# Reading a minibinder's mutations against a DUF2116 Zn-ribbon protein

The target is a DUF2116 family Zn-ribbon domain-containing protein from Flavobacteriales.

Target sequence: MKICKVCRNLVIGRADKIFCSVKCKNFYHLELRAITAIAASDIDKILHRNRSILSELIGGNKRQVKIKRLEMDKKNFHFKYQTHKNINSKGKTYNWLYDLGWMEFSNDEILLLKKRL

Starting binder: SRKKIKKAMVDFYKALVLAKGDKEKDEKLAKKFKKKLKKLGVSDKDVEDMAKDQLDWAKDNGFDEKAKKEGKMMAEPIFDLYFMDQ

The predicted pose of the binder on its target:
Amino acid sequence: MKICKVCRNLVIGRADKIFCSVKCKNFYHLELRAITAIAASDIDKILHRNRSILSELIGGNKRQVKIKRLEMDKKNFHFKYQTHKNINSKGKTYNWLYDLGWMEFSNDEILLLKKRL
Amino acid sequence: SRKKIKKAMVDFYKALVLAKGDKEKDEKLAKKFKKKLKKLGVSDKDVEDMAKDQLDWAKDNGFDEKAKKEGKMMAEPIFDLYFMDQ
């Protein structure tokens, strides 16, 4: 005998039934997504701002741009926040913010990149 | 074959630096590079995109002794964008 996860009424039916109704099932998943969005909010904002900074620095027509690290610092870029990383065969780390990225190029230079689509 | 493609990209970048932005030399070099990549099995679309990316990259970074010396390092990010897994 099972109790509905949302309204706590008895669940009558097949053994694998978790919600008493489609309404409760939909409410559960909607609330789960809302809770996740709240928990993710602060980091998502940092990731989005980082991508906006890269987009601005790369500009419209280029796939790769080399800039001074100072230009990233001036924008208060958060170097520790990325969506994912790739490491090439020589151990060079590509740091991605969705479809834009950066990597260390030299001591005072950073390479900015666009993924191919 | 990926080693051969990477070498062709490095050689092309170094040649573009030596051509110092000369339009006729760049067109000849790009034609030769594209032909070589097609023989190595690179798709027509990727061949065109790679040639454009290398031409733009050389133009943006100049043709001085630094560019000449760093030719391999300048070409590798373009290779990685086409052939790095994930």

All structures and binding changes here are computed predictions, not measurements.

## 1. Glu76Gln

In silico, the binder mutation Glu76Gln should lower affinity. Glu76 lies on helix 4 against the target's Lys90, and glutamine keeps its shape without its charge. The candidate cannot be placed reliably, so lost attraction to the lysine is only an inference.

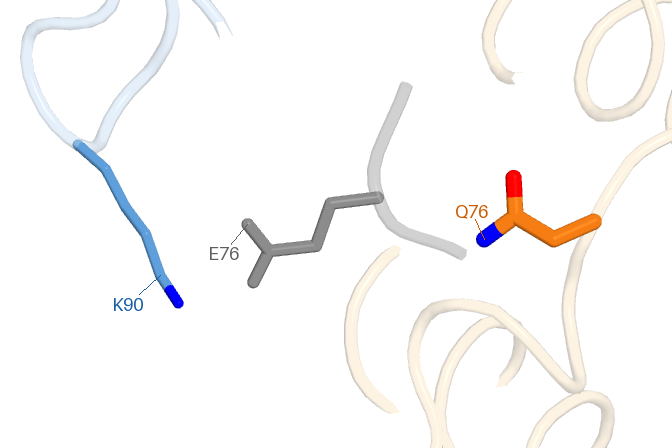
Glu76Gln overlaid on the earlier pose near target Lys90, with the old side chain gray, the new one orange and target residues blue. In every panel, a dashed line is a polar contact in that particular model; the discussion ignores those that don't recur across predictions.

## 2. Asp80Leu and Leu81Ile

Predicted binding drops sharply given Asp80Leu and Leu81Ile. On helix 4, Asp80 hydrogen-bonds to target Asn88 and Tyr94, while Leu81 rests on target Gln64. A leucine side chain cannot make those bonds, but with two mutations and an uncertain pose, the blame stays shared.

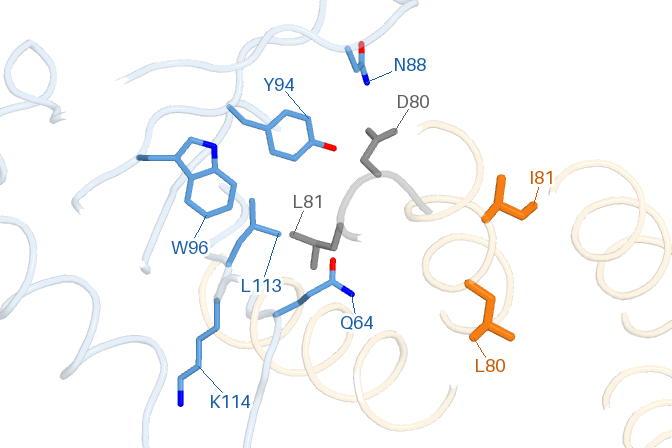
Asp80Leu and Leu81Ile overlaid on the earlier pose, with target Gln64, Asn88, Tyr94 and Trp96.

## 3. Asp49Glu and Ile78Lys

Computed against the best design so far, Asp49Glu with Ile78Lys is negative for binding. Asp49 on helix 3 pairs with target Arg116, and Ile78 on helix 4 contacts target Gln64. No dependable pose emerges, though the added lysine may be unwelcome on this basic surface.

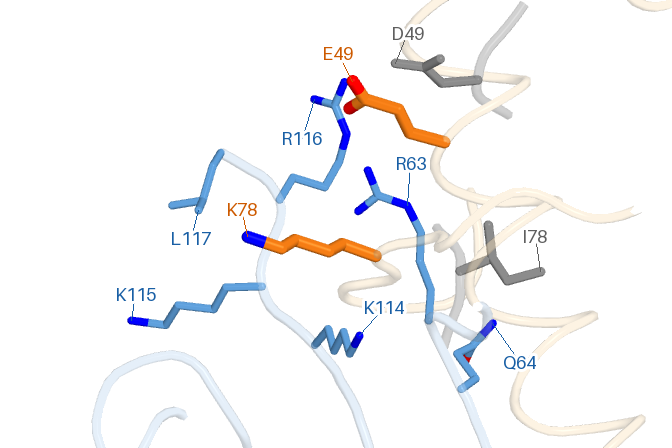
Asp49Glu and Ile78Lys overlaid on the earlier pose, with target Arg63, Gln64 and Arg116.

## 4. Lys6Thr and Glu76Ile

In silico, Lys6Thr with Glu76Ile should lower affinity substantially. Both Lys6, on helix 1, and Glu76 sit near target Lys90, so a like charge and an opposite charge disappear together. The pose is unresolved, but the result fits a preference for an acid at 76.

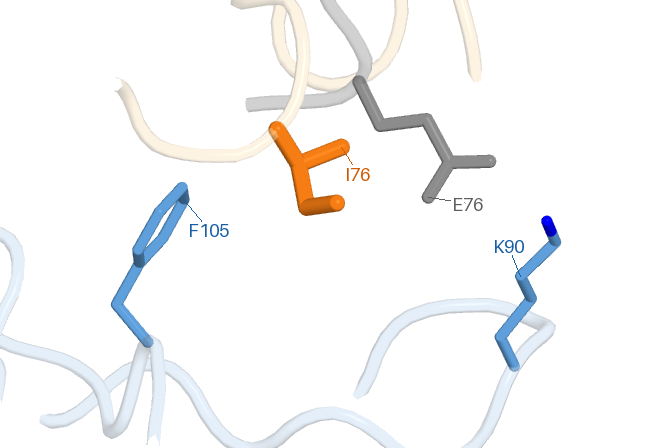
Glu76Ile overlaid on the earlier pose, with target Lys90 and Phe105.

## 5. Asp46Met and Asp49Glu

Modelled binding stays about level given Asp46Met and Asp49Glu. Both helix 3 aspartates form salt bridges with target Arg116. Glu49 keeps its bridge while Met46 only grazes the arginine, suggesting that the acid at 46 is dispensable here. The mutations are not kept.

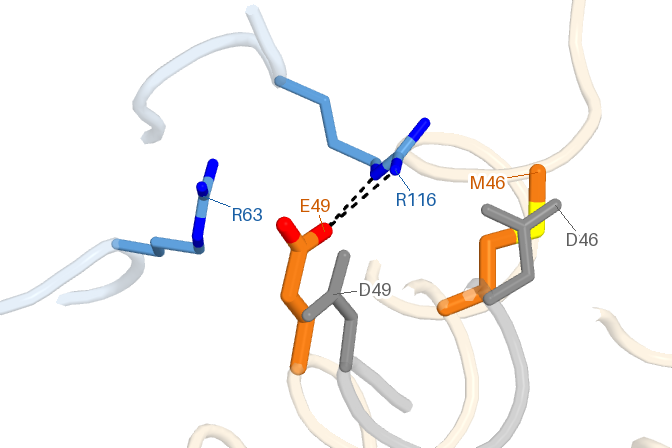
Asp46Met and Asp49Glu with target Arg63 and Arg116.

## 6. Asp60Asn and Asp80Leu

The computed effect of Asp60Asn with Asp80Leu is negative for binding. Asparagine removes the charge that pairs helix 3 with target Lys62, and leucine again removes the groups that bond to target Asn88 and Tyr94. Either could matter, and there is no trustworthy pose to inspect.

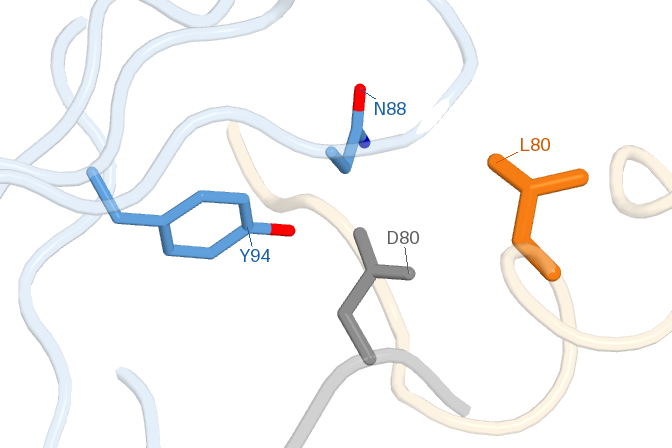
Asp80Leu overlaid on the earlier pose, with target Asn88 and Tyr94.

## 7. Met73Lys

In silico, Met73Lys should raise affinity. Met73 on helix 4 leans on target Phe105. Lysine preserves that packing and adds a hydrogen bond to the Phe105 backbone, so its long carbon chain and terminal amine probably both help. Binder Glu70 also settles against Phe105. This becomes the best design so far.

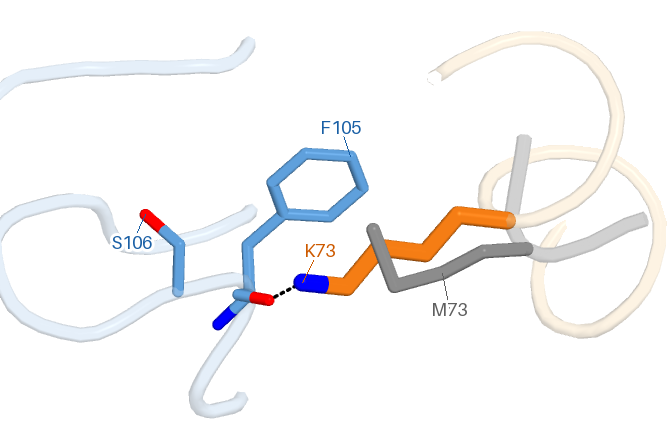
Met73Lys with target Phe105 and Ser106.

## 8. Gln54Leu and Pro77Ala

Predicted binding rises given Gln54Leu and Pro77Ala, and both carry forward. Position 54 on helix 3 has no lasting target contact either way. Pro77 packs against target Met103 and Leu111, which alanine only brushes, while binder Trp57 gains contact with target Leu113. Removing proline may steady helix 4, but the contacts give no clear explanation.

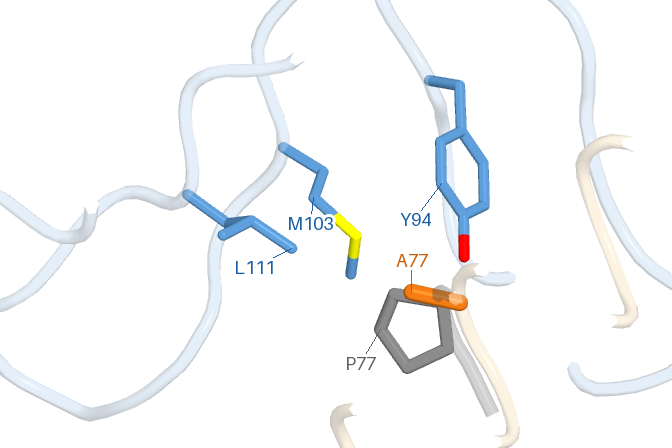
Pro77Ala with target Tyr94, Met103 and Leu111.

## 9. Val47Ala and Asp49Asn

Computed against the best design so far, Val47Ala with Asp49Asn is positive for binding, and both are kept. Position 47 makes no consistent target contact. Residue 49 trades its salt bridge with target Arg116 for packing and a backbone hydrogen bond with target Arg63. Binder Asp53 takes over Arg116, and Trp57 gains target Lys66 and Phe105. Helix 3 may be seated better, though neither mutation can take sole credit.

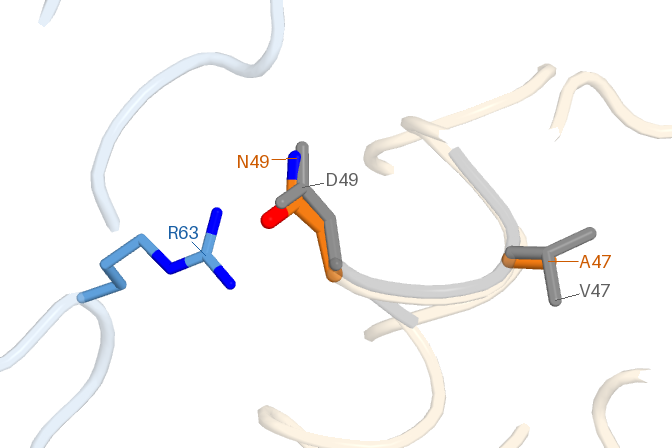
Val47Ala and Asp49Asn near target Arg63, with the old binder overlaid on the new pose.

## 10. Trp57Tyr and Lys73Met

In silico, Trp57Tyr with Lys73Met should lower affinity. Trp57 spreads across target Gln64, Lys66, Phe105 and Leu111, whereas the smaller tyrosine offers just a hydrogen bond to Lys66. Met73 gives up the bond to the Phe105 backbone. Methionine has already fared worse than lysine there, so tyrosine's own cost is unclear.

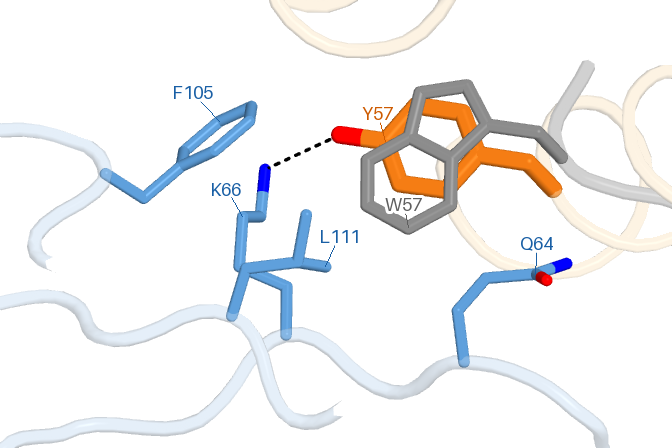
Trp57Tyr with target Gln64, Lys66, Phe105 and Leu111.

## 11. Asn49Asp and Asp53Met

Modelled binding drops given Asn49Asp and Asp53Met. Asp53 on helix 3 bridges target Arg63 and Arg116. Methionine substitutes packing on Arg63 and Gln64 and a backbone hydrogen bond with Gln64, while Asp49 hardly reaches Arg63. Binder Asp46 picks up Arg116, apparently without making up the loss.

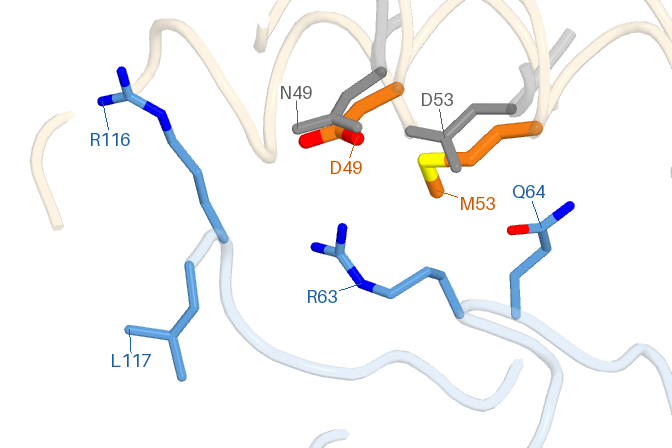
Asn49Asp and Asp53Met with target Arg63, Gln64 and Arg116.

## 12. Asp80Ile and Tyr82Lys

The computed effect of Asp80Ile with Tyr82Lys is strongly negative for binding. Isoleucine cannot replace Asp80's hydrogen bonds. Tyr82 on helix 4 packs against and hydrogen-bonds to target Arg116, which could repel a lysine. Both explanations are tentative because the pose is uncertain.

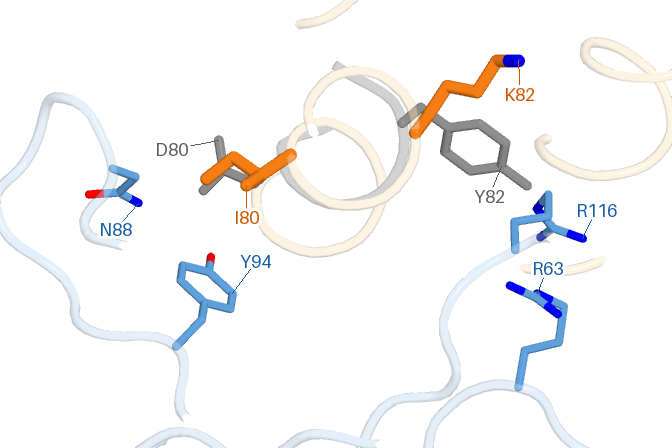
Asp80Ile and Tyr82Lys with target Arg63, Asn88, Tyr94 and Arg116.

## 13. Asp60Ser and Lys73Asn

In silico, Asp60Ser with Lys73Asn should lower affinity considerably. Ser60 loses the salt bridge to target Lys62. Asn73 still touches target Phe105 but no longer bonds to its backbone, perhaps because it is too short. Binder Trp57 also slips off Phe105.

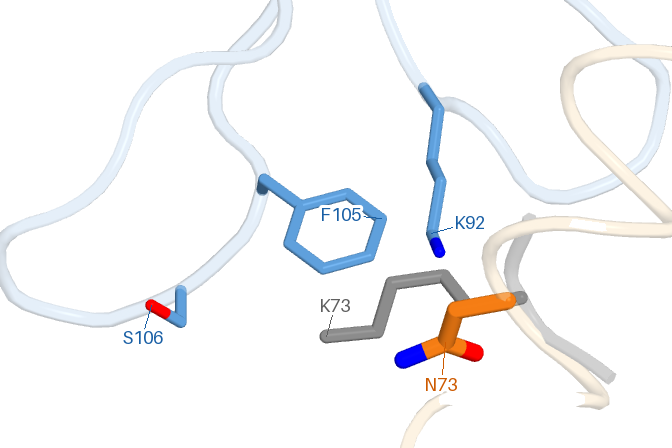
Lys73Asn with target Lys92, Phe105 and Ser106.

## 14. Lys72Glu and Leu81Glu

Predicted binding drops steeply given Lys72Glu and Leu81Glu. Lys72 on helix 4 is near target Lys90, so an acid looks reasonable. Leu81, however, now nestles against target Trp96, Leu113 and Arg116, where burying a charge could be costly. Without a reliable pose, that remains a guess.

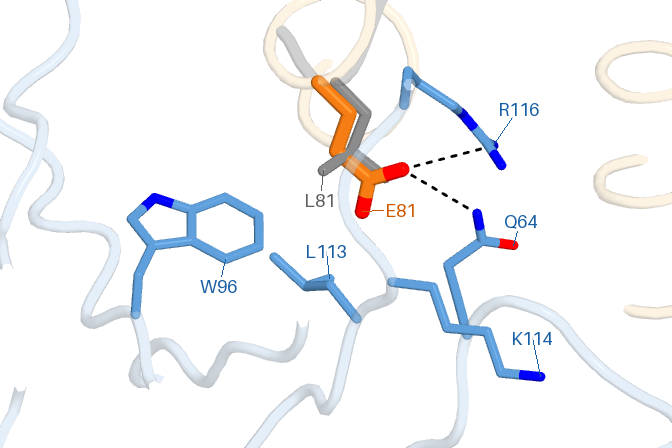
Leu81Glu with target Trp96, Leu113 and Arg116.

## 15. Glu76Val and Leu81Met

Computed against the best design so far, Glu76Val with Leu81Met is negative for binding. Valine gives up a salt bridge with target Lys90. Methionine retains leucine's partners and adds target Tyr94, so the missing charge is the likelier cause, in keeping with Glu76Gln.

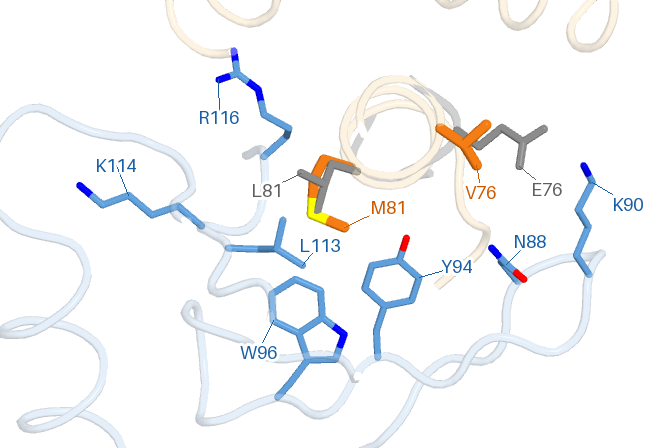
Glu76Val and Leu81Met with target Lys90, Tyr94, Trp96 and Leu113.

## 16. Leu81Ala

In silico, Leu81Ala should lower affinity. Alanine loses target Trp96 and only skims Leu113 and Arg116, and binder Trp57 leaves target Phe105. This lone mutation suggests that the patch needs hydrophobic bulk.

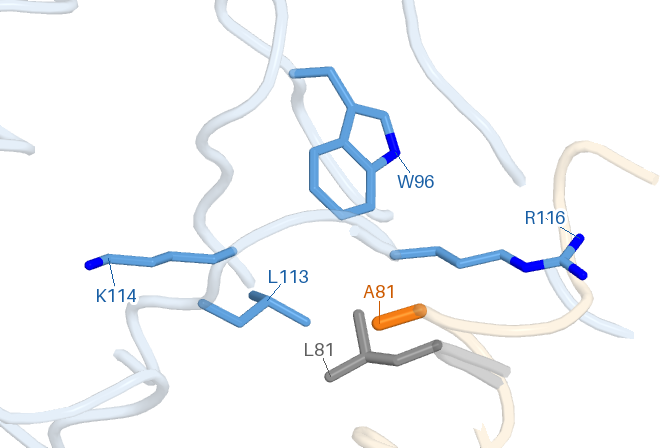
Leu81Ala with target Trp96, Leu113, Lys114 and Arg116.

## What the predictions favor

The best design overall is candidate 9, carrying Val47Ala, Asp49Asn, Gln54Leu, Met73Lys and Pro77Ala. It has a confidently modelled interface and is predicted to bind far better than the starting binder.

Final binder: SRKKIKKAMVDFYKALVLAKGDKEKDEKLAKKFKKKLKKLGVSDKDAENMAKDLLDWAKDNGFDEKAKKEGKKMAEAIFDLYFMDQ

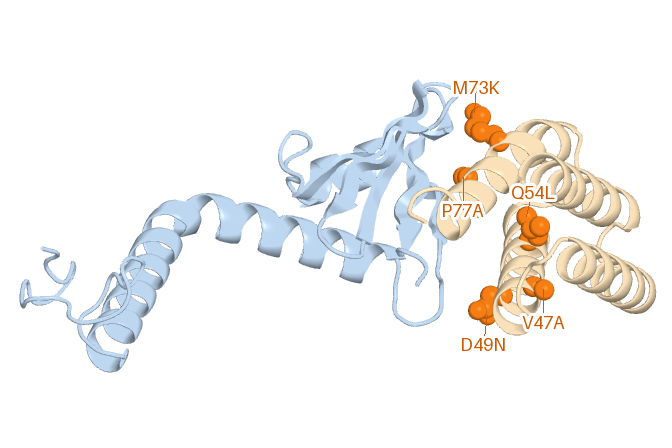
The final complex, with the target pale blue, the binder pale orange and mutated side chains as orange spheres.

The predictions favor a binder that covers the target's strands with helices 3 and 4 and offers acids to the surrounding basic loops. Single mutations give the clearest support for Lys73 reaching the target's Phe105 backbone, Glu76 facing its Lys90, and a bulky hydrophobe such as Leu81 against its Trp96 and Leu113.

Paired mutations add weaker support for a broad aromatic at 57, Asp53 between target Arg63 and Arg116, Asp60 beside target Lys62, Asp80 bonding to target Asn88 and Tyr94, and Asn49 and Tyr82 against the arginines. The changes to avoid are neutralizing the acids at 53, 60, 76 and 80, shortening 73 or 81, and probably placing a charge at 81 or a lysine at 78 or 82.